Scientist: A proline following two glycines stands out at this site on the target, a DUF6916 family protein from Gammaproteobacteria. The binder is a nanobody, numbered sequentially rather than by an antibody scheme.

Target: MAELPTHAAFESQLNNTFEVQYDPEKPPEILTLKHISEISSIGGGFAGYGMTFVAPLAEGYLMQKQWPMKNDTLGEFSLFLVPGGPKEDSFEYNATLTFKQS

Starting binder: QVQLQESGGGLVQAGGSLRLSCAASGRVSIFDWMGWYRQAPGKERELVATINDGGGTNYADSVRGRFTIARDNAKNTVYLQMNSLNPEDTAVYYCNALEFNERADRLESYWGQGTQVTVSS

The predicted pose of the binder on its target:
Amino acid sequence: MAELPTHAAFESQLNNTFEVQYDPEKPPEILTLKHISEISSIGGGFAGYGMTFVAPLAEGYLMQKQWPMKNDTLGEFSLFLVPGGPKEDSFEYNATLTFKQS
Amino acid sequence: QVQLQESGGGLVQAGGSLRLSCAASGRVSIFDWMGWYRQAPGKERELVATINDGGGTNYADSVRGRFTIARDNAKNTVYLQMNSLNPEDTAVYYCNALEFNERADRLESYWGQGTQVTVSS
């Protein structure tokens, strides 16, 4: 399992793109990181934060799944993406990360 | 094969109302999202309203407060109640549904053929 980038690493990529290769015979989906929340404590020695990625409105979208992702700066990692649905100008995906604070 | 059929379009005077319906056939599964888009002459297709399978809605700013989307999951039908219509609402209205395709690991779109709404002054 590749380690996830840190919150600061993701924050450095705000408004930058991430690739998801859902089908090896098709171009990857291009997601843009539009929002990243503050880290907050969630009890039991755990903390978390959320991110919102967007894609253009299209004929299809990623389903809810742990997706391998690539970013030119942060390299390769996996995130669990939850489709948030079509909005006026884009389709949204949400990721929530939880981690031990120690 | 999923097919979407819109109905309820037509000509209406400004200030009037119309109710669009879109019935899905060829499958009984619940769509993850259903919605309405519109395209006026010379403009790009734009989102009007969407509704998820739990009843959560989203509206374009230009229609918020005037249009109401609703769905009947038992009939696989989505409705758009359009009130206080103005000439700027004139467009072809398209029904859209998003459905999980397990084999492709994707939500895939299905589109209707469209229904014309014309609002006269």

Colleague: That is the target's Pro86, which meets the binder's Trp33, Leu47, Thr50 and Leu98. All structures and binding outcomes here are computed predictions, not measurements.

Scientist: Does D105Q, in CDR3, strengthen or weaken the complex?

Colleague: It strengthens the predicted complex and becomes the baseline. Asp105 touches the target's Met63 and Trp67 and forms a salt bridge with its Lys65; glutamine keeps only Met63. The contacts don't explain the gain.

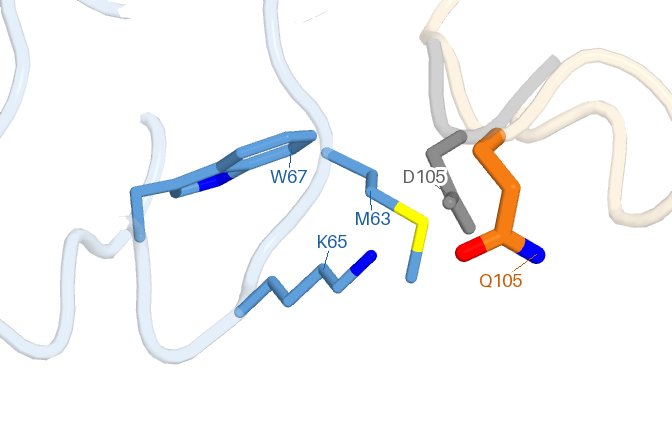
D105Q beside target Met63, Lys65 and Trp67, with the old side chain gray, the new one orange and target residues blue. Each close-up shows one of several predicted models, with close polar atoms joined by dashes; some don't hold up in repeat predictions, and the text doesn't count them.

Scientist: True or false: with W33F, in CDR1, the nanobody no longer binds as well as the baseline.

Colleague: True, predicted binding is far weaker, so Trp33 stays. Both rings lie along the target strand from Pro83 to Pro86. Its glycines leave the backbone exposed, and the broader tryptophan probably covers it better.

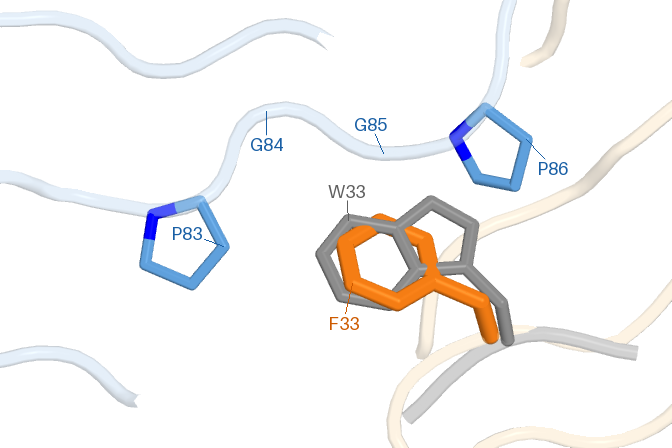
W33F with target Pro83, Gly84, Gly85 and Pro86.

Scientist: Does S109T, in CDR3, weaken the interaction?

Colleague: Yes, the modelled interaction weakens greatly, and serine remains. Ser109 rests against the target's Glu59, their backbones hydrogen bonded. Threonine yields no reliable structure, so I can only infer that its extra methyl crowds this pairing.

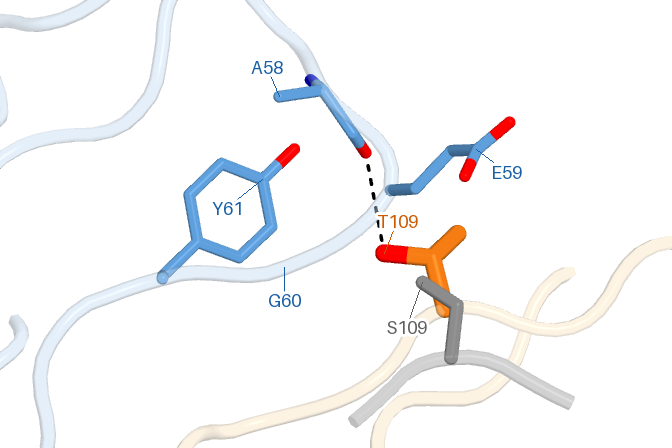
S109T with target Ala58, Glu59, Gly60 and Tyr61.

Scientist: Does L98I, also in CDR3, make the complex stronger or weaker?

Colleague: Stronger, by prediction, and it joins the baseline. Leucine touches the target's Tyr61 and Pro86; isoleucine touches Pro86 and Phe91. The binder's Trp33 and Leu107 now reach Phe91 too, and its Tyr37 meets target Leu57. Meanwhile, binder Thr50 loses a hydrogen bond to target Pro86, and binder Ala60 and Asp61 lose their packing and hydrogen bond, respectively, with target Glu88. The added nonpolar packing seems to outweigh those losses.

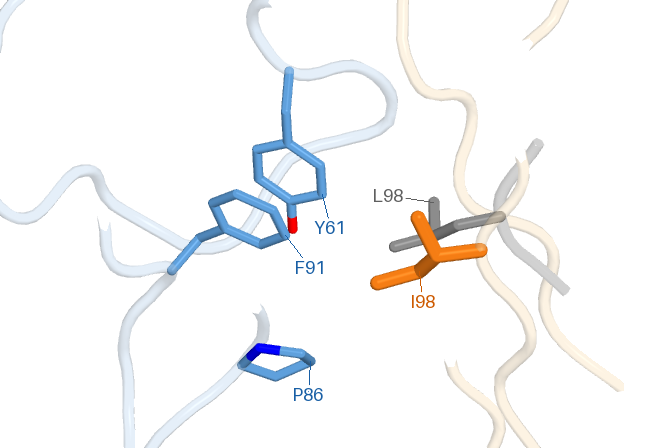
L98I with target Tyr61, Pro86 and Phe91.

Scientist: True or false: L107F, in the same loop, leaves binding below the baseline.

Colleague: False; predicted binding improves, and the edit is carried forward. Phenylalanine keeps leucine's backbone hydrogen bond to the target's Tyr61 and its contacts with Tyr61 and Pro83, while trading Phe91 for Met63. The ring plausibly fills this hydrophobic patch better.

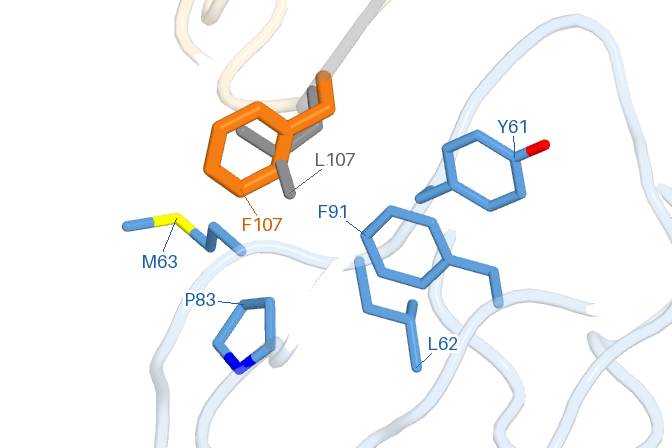
L107F among target Tyr61, Leu62, Met63, Pro83 and Phe91.

Scientist: Does W33M weaken the interaction?

Colleague: Yes, the predicted loss is large, so tryptophan stays. It now covers the target's Phe91 as well as Pro83 through Pro86. The methionine design cannot be placed with confidence; a flexible chain may be a poor substitute for a broad, flat ring.

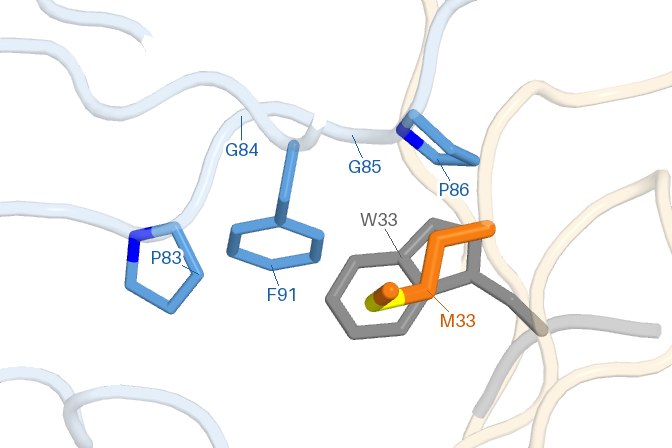
W33M with target Pro83 through Pro86 and Phe91.

Scientist: Does N58D, in CDR2, strengthen or weaken the complex?

Colleague: It does neither in the prediction, and the baseline stands. Asn58 only grazes the target's Pro86, Lys87 and Glu88. Aspartate just brushes Lys87, and binder Leu47 loses contact with Pro86. The opposite charges apparently meet too loosely to help.

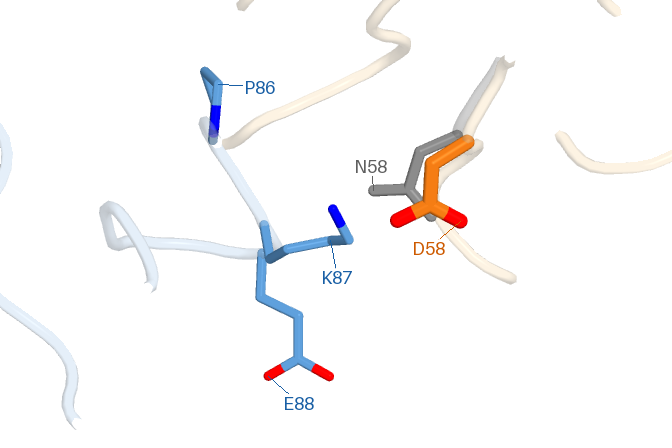
N58D near target Pro86, Lys87 and Glu88.

Scientist: True or false: with S109Y, the nanobody binds less well.

Colleague: True, it is expected to bind far less well, and the edit is dropped. Tyrosine contacts the target's Ala58, Gly60 and Tyr61 and hydrogen bonds to Gly60's backbone, but serine's backbone pairing with Glu59 disappears. Binder Arg106 loses its salt bridge to target Glu29 and approaches the target's like-charged Lys26. The binder's Leu47 and Ile98 also come away from Pro86 and Phe91, respectively. The bulk seems to displace the surrounding interface.

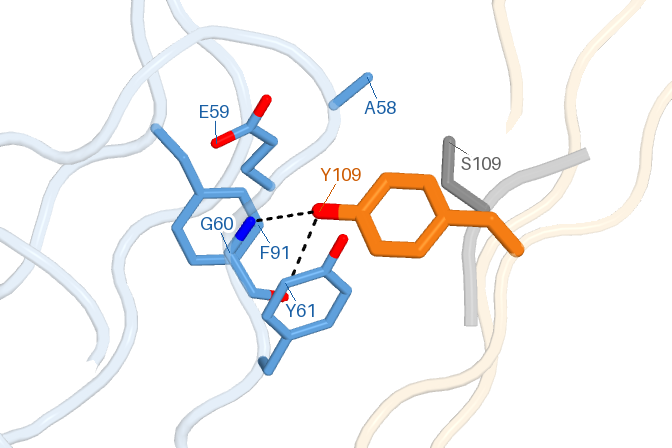
S109Y with target Ala58 through Tyr61 and Phe91.

Scientist: Is the interaction weaker with F107W?

Colleague: Yes, much weaker as modelled, so Phe107 remains. Phenylalanine fits against the target's Tyr61, Met63 and Pro83 while bonding to Tyr61's backbone. Tryptophan gives no dependable arrangement. Perhaps this space accepts more than leucine but cannot hold a double ring.

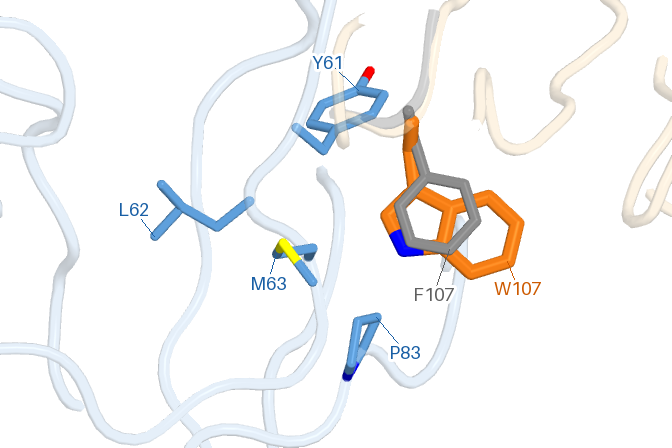
F107W among target Tyr61, Leu62, Met63 and Pro83.

Scientist: Does E108M, in CDR3, tighten or loosen the complex?

Colleague: Neither; computed binding is about the same, and Glu108 stays. Both side chains hardly reach the target's Glu59 and Gly60, which may be why removing the charge matters so little.

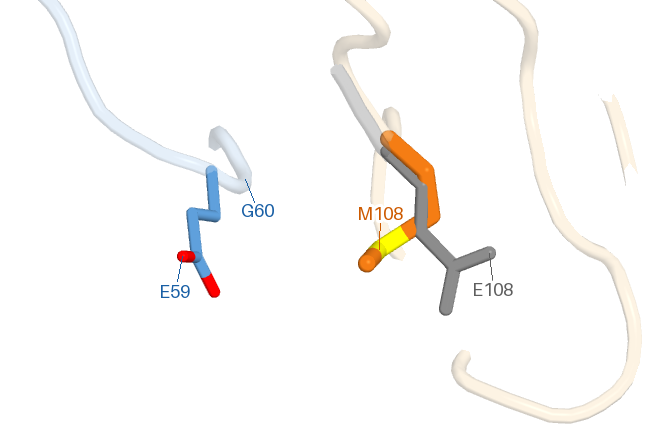
E108M near target Glu59 and Gly60.

Scientist: True or false: Q105I falls short of the baseline.

Colleague: True, predicted binding drops steeply, so glutamine is kept. Both residues lean on the target's Met63, and the contacts offer no explanation. Isoleucine branches close to the backbone, which might strain the loop here.

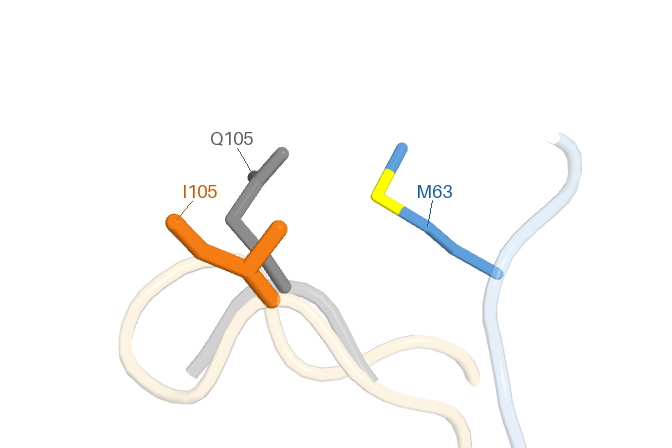
Q105I beside target Met63.

Scientist: This step repeats W33F on the current baseline. Does it weaken the interaction?

Colleague: Yes, the predicted loss is again large, and Trp33 stays. Tryptophan spans the target's Pro83 through Pro86 and Phe91, whereas the phenylalanine design now has no trustworthy placement. Being aromatic is apparently not enough.

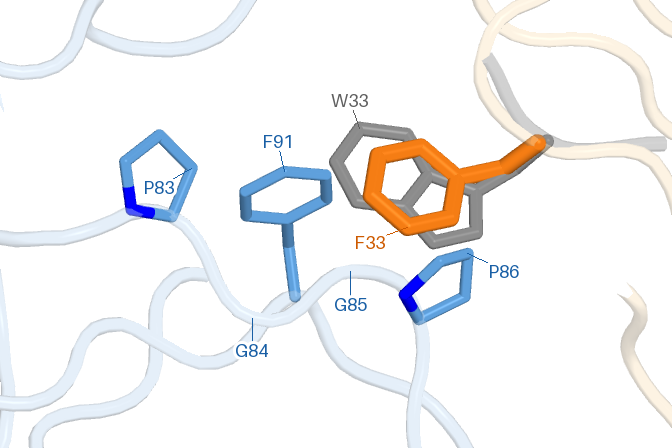
W33F with target Pro83 through Pro86 and Phe91.

Scientist: Does Q105L strengthen or weaken the complex?

Colleague: Neither, as computed, so the baseline keeps glutamine. Leucine only skims the target's Met63, where glutamine sits more closely. Since leucine is tolerated, isoleucine's problem is more likely its shape than its hydrophobicity.

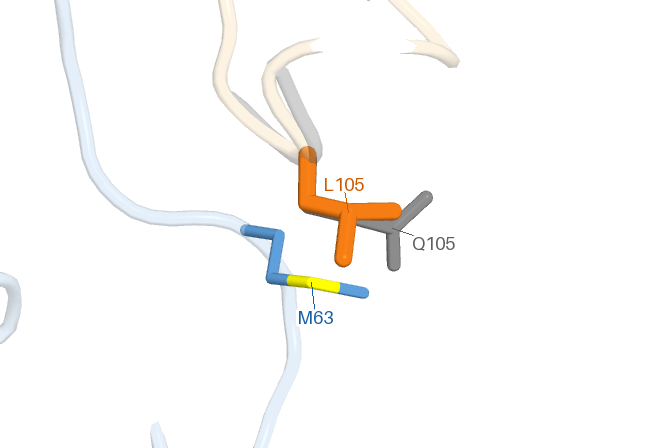
Q105L beside target Met63.

Scientist: True or false: with R106Y, in CDR3, the nanobody holds the target less well.

Colleague: True, far less well in the prediction, and arginine stays. Arg106 lies against the target's Tyr22, Gly60 and Tyr61, forms a salt bridge with Glu29 and hydrogen bonds to Gly60's backbone. Tyrosine retains only the packing with Gly60 and Tyr61, suggesting that arginine's charge and reach matter.

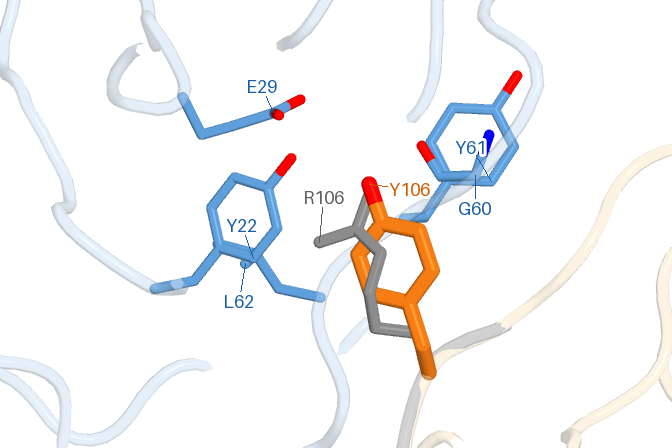
R106Y with target Tyr22, Glu29, Gly60, Tyr61 and Leu62.

Scientist: Does T50I, in CDR2, weaken the interaction?

Colleague: No, the modelled interaction is essentially unaffected, and Thr50 remains. Either residue touches the target's Pro86, though with isoleucine the binder's Leu47 no longer does. Threonine's hydroxyl appears dispensable in this baseline.

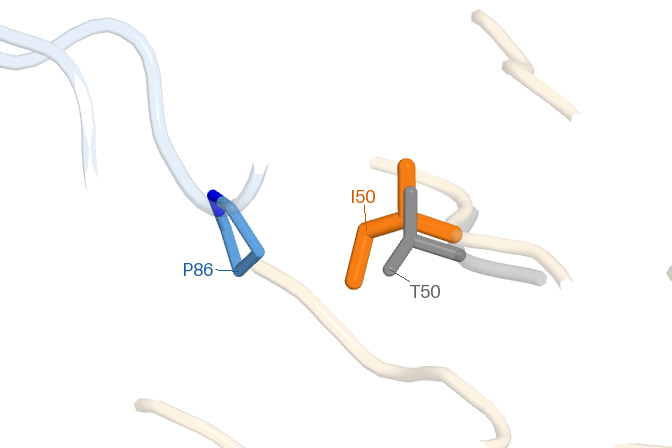
T50I beside target Pro86.

Scientist: Does I98T make the complex stronger or weaker?

Colleague: Far weaker, by prediction, so isoleucine is retained. In this baseline it nestles among the target's Tyr61, Pro86 and Phe91. The threonine complex is too uncertain to read, but a smaller, polar side chain probably suits those rings poorly despite its similar branching.

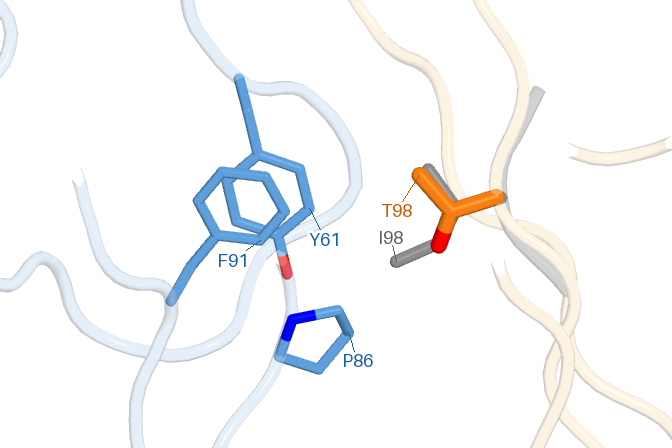
I98T with target Tyr61, Pro86 and Phe91.

Scientist: Which design is best overall?

Colleague: The one carrying D105Q/L98I/L107F. It is predicted to bind far better than the start, and its interface is modelled with confidence.

Final binder: QVQLQESGGGLVQAGGSLRLSCAASGRVSIFDWMGWYRQAPGKERELVATINDGGGTNYADSVRGRFTIARDNAKNTVYLQMNSLNPEDTAVYYCNAIEFNERAQRFESYWGQGTQVTVSS

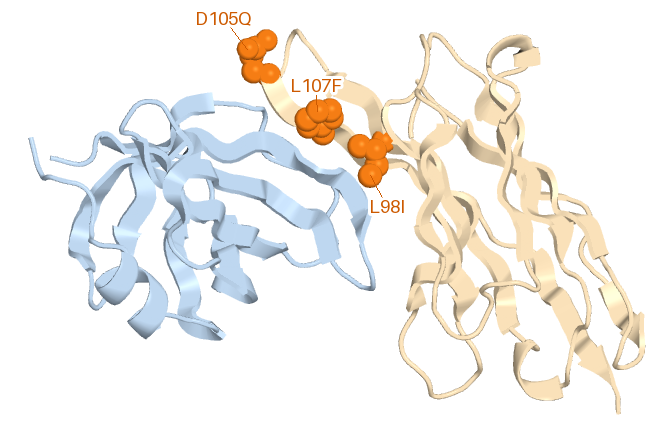
The whole final complex, with the target pale blue, the binder pale orange and the D105Q/L98I/L107F side chains as orange spheres.

Scientist: What does this target want from a binder?

Colleague: The predictions favor a closely fitted hydrophobic center. That means tryptophan at binder position 33 over the target's Pro83 through Pro86, isoleucine at 98 against its Tyr61, Pro86 and Phe91, and phenylalanine at 107 against its Tyr61, Met63 and Pro83. Alongside, they favor arginine at 106 for the target's Glu29 and a small serine at 109, with the binder's backbone at 107 and 109 paired to target Tyr61 and Glu59.

At binder position 105, they favor glutamine or leucine over aspartate or isoleucine, while 50, 58 and 108 are indifferent to the edits tried. They argue against shrinking 33, putting polar threonine at 98, swapping the arginine at 106 for tyrosine, enlarging 107 to tryptophan or adding bulk at 109.